Client: My target is a PIN domain-containing protein from Cyanophyceae: MKAIFADTFYWIALINSRDTWHLRAIEVSQELSNSPLIISDGIIDELFAYSSKRGDLMRLKVSELYKIFLKDPNIQIIFYTPEIRQKGIDLYEQRPDKGYSLVDCISMVIMKEIGISEVLTNDKHFAQEGFTILFPE

My starting antibody Fv is: VH: EVQLVESGGGLIQPGGSLRLSCVVSGFTISKYAMSWIRQAPGKGLEWVSVIWYSGNTQYADSVKGRFTISRDSSQNTLYLQMNSLRAEDTAVYYCARLYPVPSAWGQGTLVTVSS VL: DIQMTQSPSPLSASVGDRVTITCQASQDVAFFLNWYQQKPGKAPKLLIHDAFDLQAGVPSRFSGSGSGTDFTFTISSLQPEDIATYYCQQAFSSPITFGGGTKVEIK

In silico complex, binder last:
């Protein structure tokens, strides 16, 4: 089975029932429940930052997701190395006219190095770099 | 107002076929995963089949190869084609949108498979 | 497939009693656990989603708690209109699966 990168967008859509994409994300998570997912520690950090000021329930949901990230054999966490971070910074610098975050740049580097082309996001920055976004509209 | 209305149930002999319909109003079925759930008399709820937003389908092992879920977006209607029916398929069949909150269920249509 | 085990089944209680139903998943489902109420001859009605979140219009005497594999549904003070069968359902992975149900009766 081909792996799919799961961007912070996807996890936020899953945990926040008022997110515009919540219903679609729930359906996608069910359909893809046995598919290999890739995340990075950058995605994890963004998710915890998102929840930190959004109340006790949102903070609990993120903590429970993190336990799943550790236990689910279908989910692989790619930890940043100095090399991966530097490649992400290089991409960041090579696109001075784009609004790419460093987390996005490192995610794109990971995807290219692992050879995956699909990402659970609505962020058109990934499409601009030739990746297939799975929440295009 | 969301409404799901099942029809097509009835009495059928083992080995026979039935097609269930679910006419939906209040939302567009092709934008959601749509499911069939069944409940044998006096028993609990059993998932039967789903058609995902993508159009991909999945089936419970007990019905795989015999049942086919489909949808017609122009008529906003969900279908379940049931072939090679068995006595254990006897149940009330519900059409449902399970994944959005709140979920939406029809009132069910009874299928009885008996000699 | 994720198996969902409910207890007790059945359950008898008096009006005003605190009623507790438990649900155990065969694997970690995080908080993706729903609770349904079904009255005789009617379709199931979603009461609680994501283990904790009451649906709009659901009385506050209903509550849910738990995460991972162990979940609890509570009616703080049983009312006559709460006579029904209650089901848990995991929403973590496909195929979705239901608990066997708990029929709540008045003594």
């Amino acid at each position: 089975m081909k792996a799919i990168f799961a961007d912070t967008f996807y996890w936020i859509a899953l945990i926040n029932s008022r997110d515009t994409w919540h219903l679609r994300a729930i359906e996608v998570s069910q359909e893809l429940s046995n598919s290999p997912l890739i995340i990075s520690d950058g995605i994890i950090d963004e998710l915890f930052a998102y929840s930190s000021k959004r109340g006790d329930l949102m903070r609990l949901k993120v903590s429970e997701l993190y336990k799943i990230f550790l236990k689910d054999p279908n989910i692989q966490i790619i930890f940043y190395t100095p090399e991966i971070r530097q490649k992400g910074i290089d991409l960041y610098e090579q696109r001075p006219d784009k609004g790419y975050s460093l987390v996005d740049c490192i995610s794109m580097v990971i995807m290219k190095e692992i050879g995956i082309s699909e990402v659970l996001t609505n962020d058109k920055h990934f499409a601009q770099e030739g990746f297939t976004i799975l929440f295009p509209e | 107002e969301v409404q799901l209305v099942e029809s097509g149930g009835g009495l059928i002999q083992p080995g026979g076929s039935l097609r269930l319909s679910c006419v939906v109003s209040g939302f567009t079925i092709s934008k959601y995963a749509m499911s069939w759930i069944r409940q044998a008399p006096g028993k609990g709820l059993e998932w039967v089949s789903v058609i995902w937003y993508s159009g991909n389908t999945q089936y419970a092992d007990s019905v795989k190869g015999r049942f086919t879920i489909s949808r017609d977006s122009s008529q906003n209607t969900l279908y379940l084609q049931m072939n090679s029916l068995r006595a254990e398929d006897t149940a009330v069949y519900y059409c449902a949108r399970l994944y959005p909150v709140p979920s939406a269920w029809g009132q069910g249509t009874l299928v009885t498979v008996s000699s | 497939d994720i198996q969902m085990t409910q207890s007790p089944s059945p359950l008898s209680a008096s009006v005003g009693d605190r009623v507790t139903i438990t649900c155990q998943a065969s694997q970690d489902v995080a908080f993706f656990l729903n609770w349904y109420q079904q009255k005789p001859g009617k379709a199931p009605k979603l009461l609680i989603h994501d283990a904790f979140d009451l649906q709009a219009g659901v009385p506050s005497r209903f509550s849910g708690s738990g995460s991972g594999t162990d979940f609890t549904f509570t009616i703080s003070s049983l009312q006559p209109e709460d006579i029904a069968t209650y089901y848990c359902q995991q929403a973590f992975s496909s195929p979705i699966t239901f608990g066997g149900g708990t029929k709540v009766e008045i003594k």

Where do they meet?

Consultant: On a mostly helical surface. Numbering each chain sequentially, the heavy chain covers target L23 to E31, while the light chain reaches target I15, Q30, S33 and the stretch from L57 to K71. The structures and binding effects I describe are computed predictions, not measurements.

Client: For the first round, should I expect heavy-chain L98I with light-chain D28F/S93Y to leave binding intact, or change it?

Consultant: Change it for the better, by prediction, so this becomes the working design. Light-chain D28 formed a salt bridge with target K71 but sat near the like-charged E64. F28 instead lies against target K67, I68 and K71. Light-chain Y93 hydrogen-bonds to target D72, where serine hardly reached the surface. Less repulsion and broader contact may both help, though neither mutation is isolated. Heavy-chain position 98 makes no lasting contact either way.

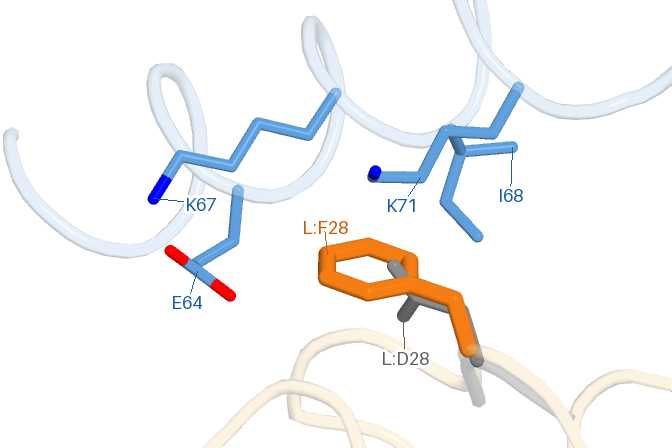
Light-chain D28F, with the old side chain gray, the new one orange, and target E64, K67, I68 and K71 blue. In every panel, a dashed line is a polar contact in that particular model; the text follows the consensus of the predictions, so the two can differ.

Client: Would light-chain F31S/F32K/D50P be worth keeping?

Consultant: No, predicted binding declines. Light-chain F31 rested on target I15, K61 and E64, F32 touched target L14, and D50 paired with target K61. None of the replacements holds a contact, and the antibody shifts. Polar side chains probably cover this partly hydrophobic patch poorly.

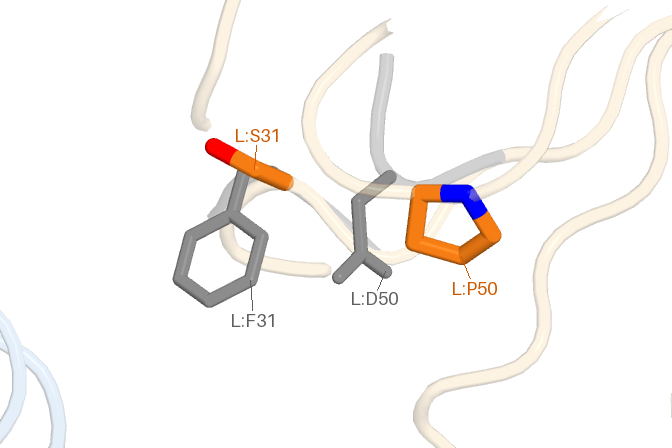
Light-chain F31S and D50P, with the old binder laid onto the new pose and no target residue close enough to draw.

Client: Does heavy-chain Y99F with light-chain F31L/Y93F help or hurt?

Consultant: It hurts predicted binding badly. Heavy-chain Y99 lay against target I26, E27 and Q30, light-chain F31 covered target I15, and light-chain Y93 bonded to target D72. Two hydroxyls and a ring are removed, but no reliable complex emerges to show which matters.

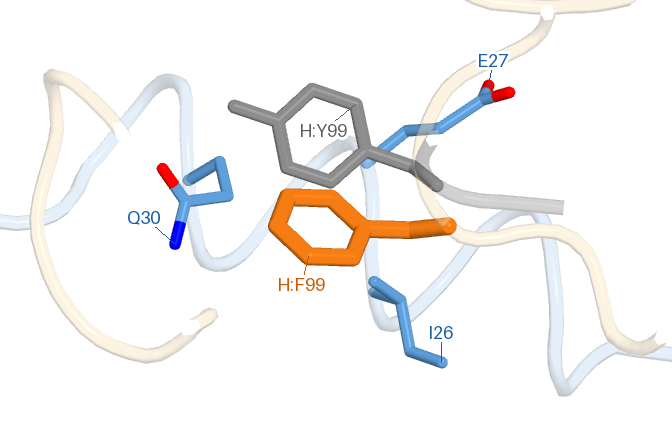
Heavy-chain Y99F beside target I26, E27 and Q30.

Client: My colleague wonders how heavy-chain S54L with light-chain F32I/F92K compares with the working design. Your opinion?

Consultant: It is predicted to bind far more poorly. Heavy-chain S54 hydrogen-bonded to target E31, which a leucine side chain cannot do. Light-chain F32 and F92 covered target L14 and I68, and lysine may be ill-suited to such greasy surroundings. The new arrangement is too uncertain to check.

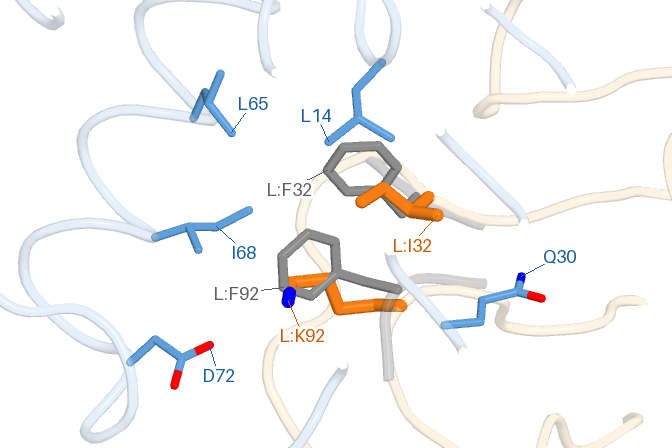
Light-chain F92K and F32I with target L14, Q30, L65, I68 and D72.

Client: What would you expect heavy-chain Y99N with light-chain S94K to do to binding?

Consultant: Probably weaken it greatly. Asparagine lacks the broad ring that heavy-chain Y99 laid on the target helix, and lysine adds bulk where light-chain S94 made a backbone hydrogen bond with target S33. Either could matter, but the model cannot place this variant reliably.

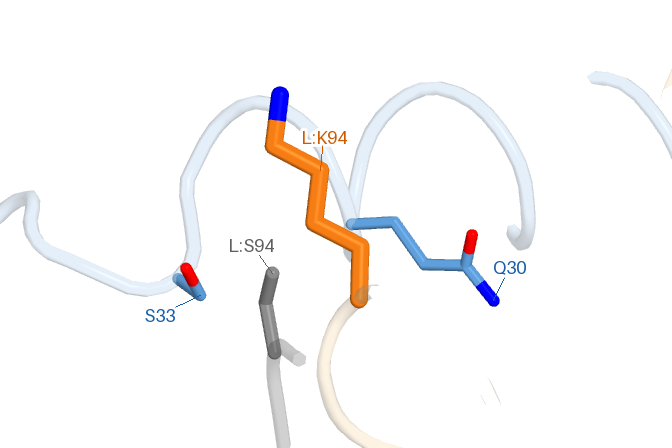
Light-chain S94K near target Q30 and S33.

Client: Should light-chain F28D/Y93S/S94N leave binding intact, or change it?

Consultant: Change it, much for the worse in the prediction. It removes the rings that met target K67, I68, K71 and D72, and no dependable pose remains. The starting design did dock with light-chain D28 and S93, so those reversions may not be the whole explanation.

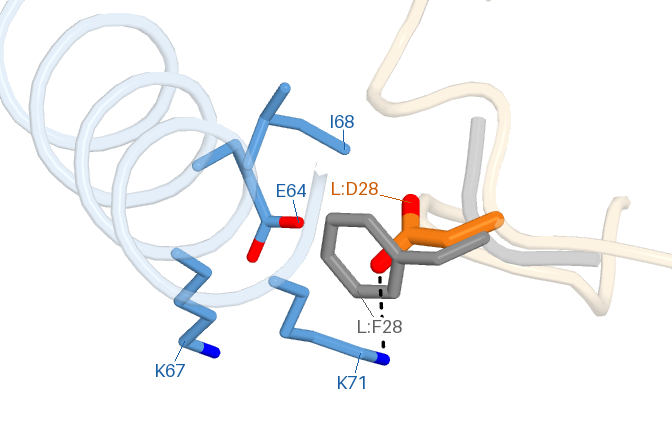
Light-chain F28D beside target E64, K67, I68 and K71.

Client: If heavy-chain Y53R with light-chain F52Y were adopted, would it be worth keeping?

Consultant: Yes, predicted binding improves greatly, and this becomes the working design. Light-chain Y52 stays on target L57 and trades target L60 for K61, whose charged tip may suit a more polar ring. Light-chain F32 gains target I26 and I68, and light-chain F28 gains target E64, although light-chain D50 loses its salt bridge. Heavy-chain R53 still lies against target R24, now with like charges close together, so its contacts suggest no benefit. A snugger light chain is plausible, but the credit belongs to the pair.

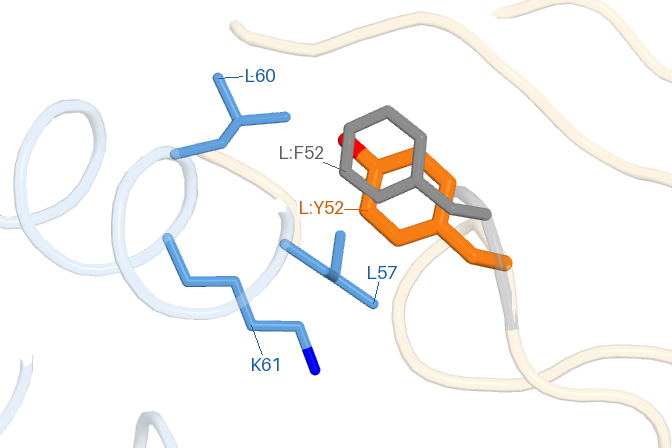
Light-chain F52Y with target L57, L60 and K61.

Client: Does heavy-chain N56H with light-chain A30S help or hurt?

Consultant: It hurts modelled binding severely. Heavy-chain H56 only grazes target E31, where asparagine made a hydrogen bond. Light-chain S30 keeps target I68 but loses E64, and light-chain F92 loses its backbone bond to target Q30. Both positions may depend on a close fit.

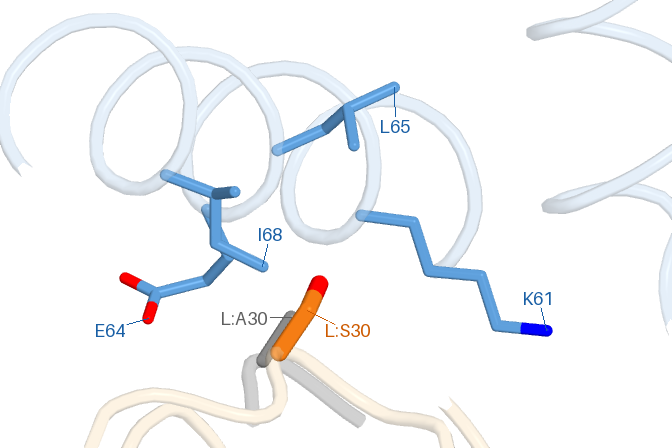
Light-chain A30S among target K61, E64, L65 and I68.

Client: My colleague asks whether heavy-chain P100A with light-chain F31H binds more strongly or more poorly. Your view?

Consultant: Far more poorly, by prediction. Heavy-chain P100 sat against target L23, which alanine scarcely reaches. Light-chain H31 still meets target I15 and K61, but light-chain F32 loses target I68 and the backbone bond between light-chain F92 and target Q30 goes. Proline's rigidity or phenylalanine's hydrophobicity may help seat the loops.

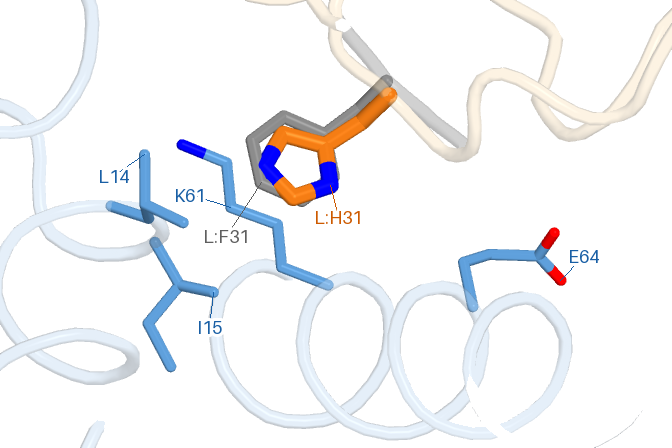
Light-chain F31H with target L14, I15, K61 and E64.

Client: What would heavy-chain P100G with light-chain Y52F/Y93S do to binding, if anything?

Consultant: I expect it to weaken sharply. Heavy-chain G100 exchanges contact with target L23 for a backbone bond to target Q30, and light-chain S93 gives up target D72. Light-chain F52 keeps the same partners as tyrosine, so the visible losses point, tentatively, to the other mutations.

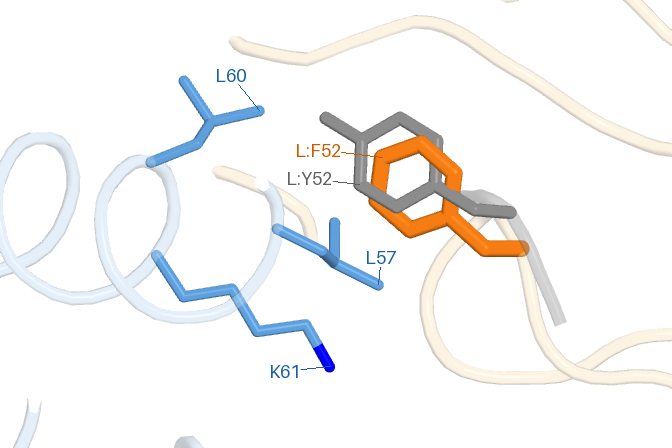
Light-chain Y52F beside target L57, L60 and K61.

Client: Should I expect light-chain Y52F/S94Y to preserve binding, or change it?

Consultant: Change it, with a large predicted loss. Light-chain F52 moves from target K61 back to L60. Light-chain Y94 merely brushes target Q30 and S33, losing serine's backbone bond, perhaps because the ring does not fit. The salt bridge from light-chain D50 to target K61 returns without rescuing the design.

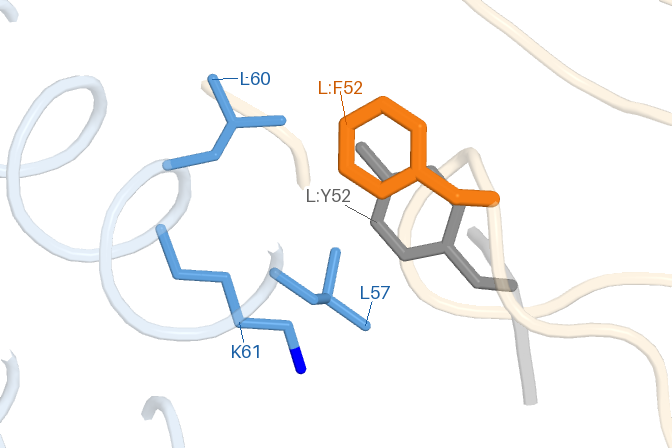
Light-chain Y52F with target L57, L60 and K61.

Client: Would light-chain F28D/Y52F/S94N be worth adopting?

Consultant: No, predicted binding falls steeply. Light-chain D28 regains its salt bridge to target K71, but covers less of the helix and again sits near target E64. Light-chain F52 loses target K61, while light-chain N94 keeps its bond to target S33 but leaves Q30. The salt bridge apparently cannot offset these combined costs.

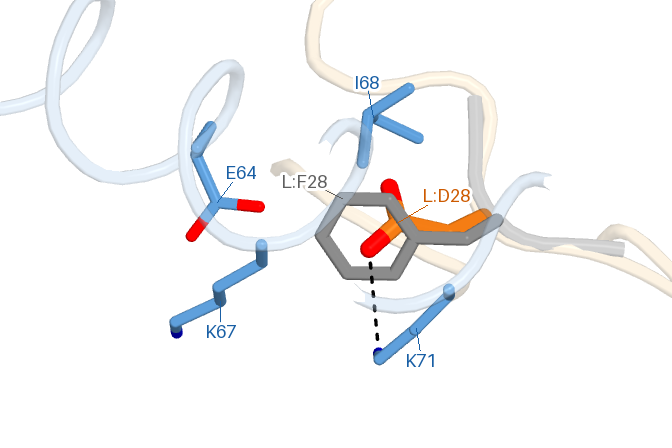
Light-chain F28D near target E64, K67, I68 and K71.

Client: Does light-chain A91F/Y93T help or hurt?

Consultant: It hurts greatly in the model. The hydrogen bonds from these positions to target Q30 and D72 vanish. The antibody also moves, pulling heavy-chain A33 off target E27 and heavy-chain W52 off target E31. Crowding by the new phenylalanine could contribute, as could losing the tyrosine.

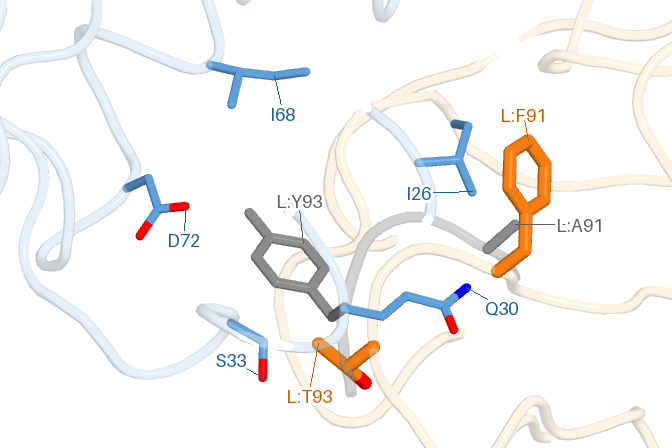
Light-chain A91F and Y93T with target I26, Q30, S33, I68 and D72.

Client: My colleague wants your opinion of heavy-chain A33K/P100I against the working design.

Consultant: It is expected to bind far more poorly. Heavy-chain K33 retains target E27 and adds a hydrogen bond to target Q30, while heavy-chain I100 hardly meets target L23. Losing proline may alter the loop, but the contacts do not explain so large a drop.

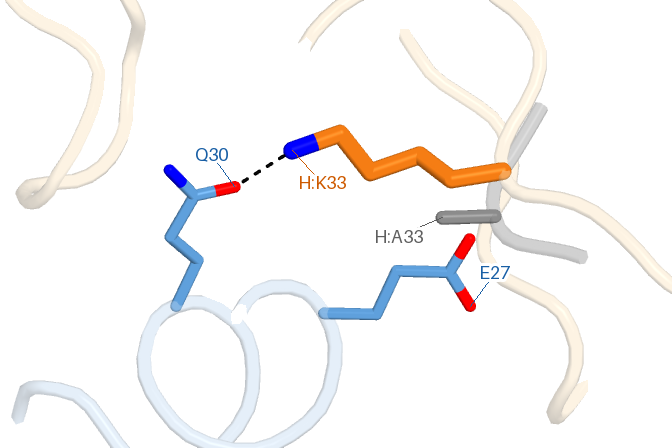
Heavy-chain A33K beside target E27 and Q30.

Client: What do you expect from heavy-chain S54D with light-chain F31W/F32E?

Consultant: Much weaker predicted binding. With no trustworthy pose, I can only infer why. Aspartate would face target E31, replacing a hydrogen bond with repulsion. Glutamate would put charge where light-chain F32 met target L14, I26 and I68, and tryptophan might crowd target I15 and K61.

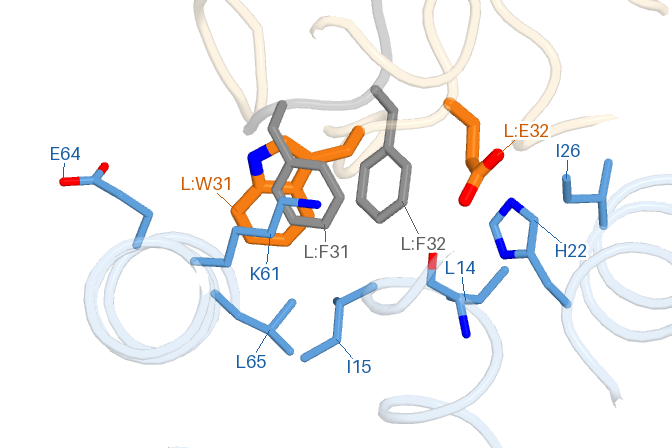
Light-chain F31W and F32E among target L14, I15, H22, I26, K61, E64 and L65.

Client: Should light-chain Y52H/A91G leave binding intact, or change it?

Consultant: Change it, and the prediction is far worse. Light-chain H52 keeps target L57 but loses K61. Light-chain G91 preserves its backbone bond to target Q30, yet its neighbour F92 loses those to target S29 and Q30. Glycine may loosen that loop.

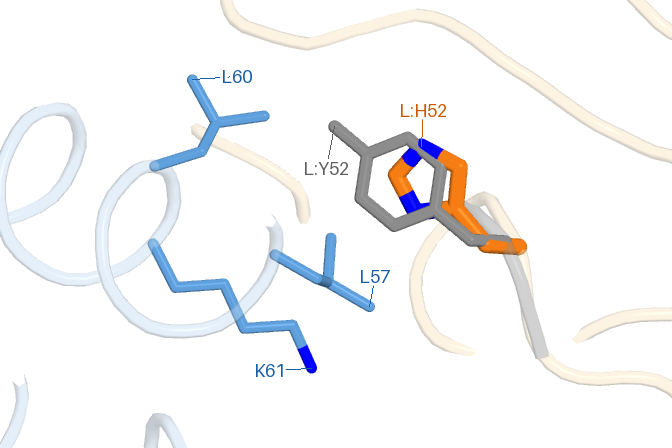
Light-chain Y52H with target L57, L60 and K61.

Client: Would heavy-chain W52Q with light-chain Y93S be worth keeping?

Consultant: No, computed binding declines drastically. Heavy-chain W52 lay across target Q30 and E31, and light-chain Y93 bonded to target D72. Removing both rings probably costs support on both chains, though the resulting pose is too doubtful to interpret.

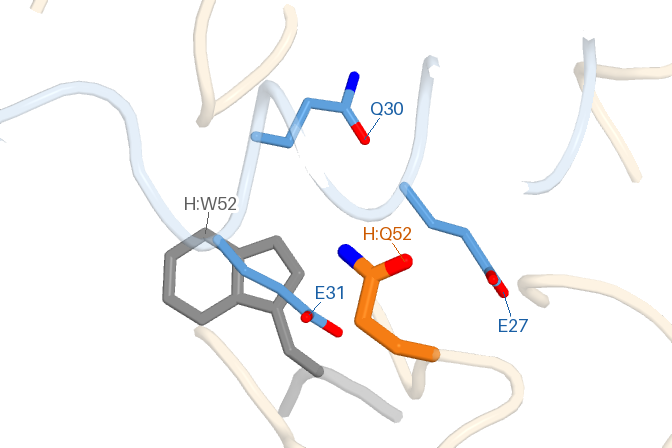
Heavy-chain W52Q near target E27, Q30 and E31.

Client: Which design comes out best overall?

Consultant: The working design from round seven, carrying heavy-chain Y53R/L98I and light-chain D28F/F52Y/S93Y. It is predicted to bind far better than the start, with a confidently modelled interface. Its sequence is: VH: EVQLVESGGGLIQPGGSLRLSCVVSGFTISKYAMSWIRQAPGKGLEWVSVIWRSGNTQYADSVKGRFTISRDSSQNTLYLQMNSLRAEDTAVYYCARIYPVPSAWGQGTLVTVSS VL: DIQMTQSPSPLSASVGDRVTITCQASQFVAFFLNWYQQKPGKAPKLLIHDAYDLQAGVPSRFSGSGSGTDFTFTISSLQPEDIATYYCQQAFYSPITFGGGTKVEIK

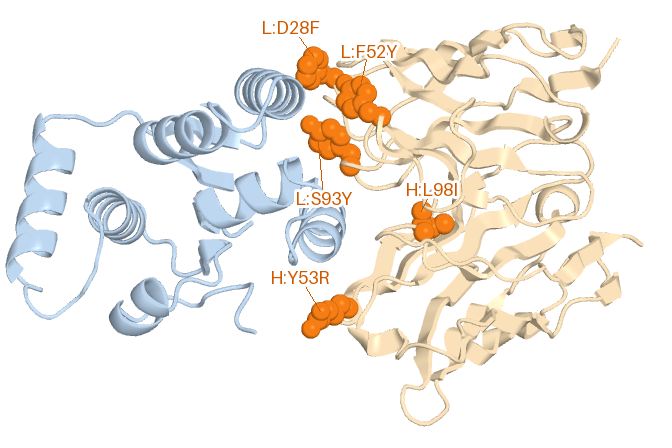
The final complex, with the target pale blue, the binder pale orange, and side chains that differ from the start as orange spheres.

Client: So what does this target want from a binder?

Consultant: The predictions favor an aromatic light-chain surface: F28 against target K67, I68 and K71; F31, F32 and F92 over the patch of target L14, I15, I26 and I68; Y52 on target L57 and K61; and Y93 bonding to target D72. They also favor small light-chain residues at A30, A91 and S94, with the third light-chain loop making backbone bonds to target S29, Q30 and S33.

On the heavy chain, they favor W52, Y99 and P100 along the target's L23 to E31 stretch, with S54 and N56 as neutral hydrogen-bond partners for target E31. Heavy-chain R53 and I98 arrive with improvements, but their own value is unknown.

Variants that strip rings, put charge on the hydrophobic patch, enlarge the small residues or replace the heavy-chain P100 fare poorly in prediction, even when they gain a salt bridge or hydrogen bond. Every round combines mutations, so each preference at a single position remains an inference.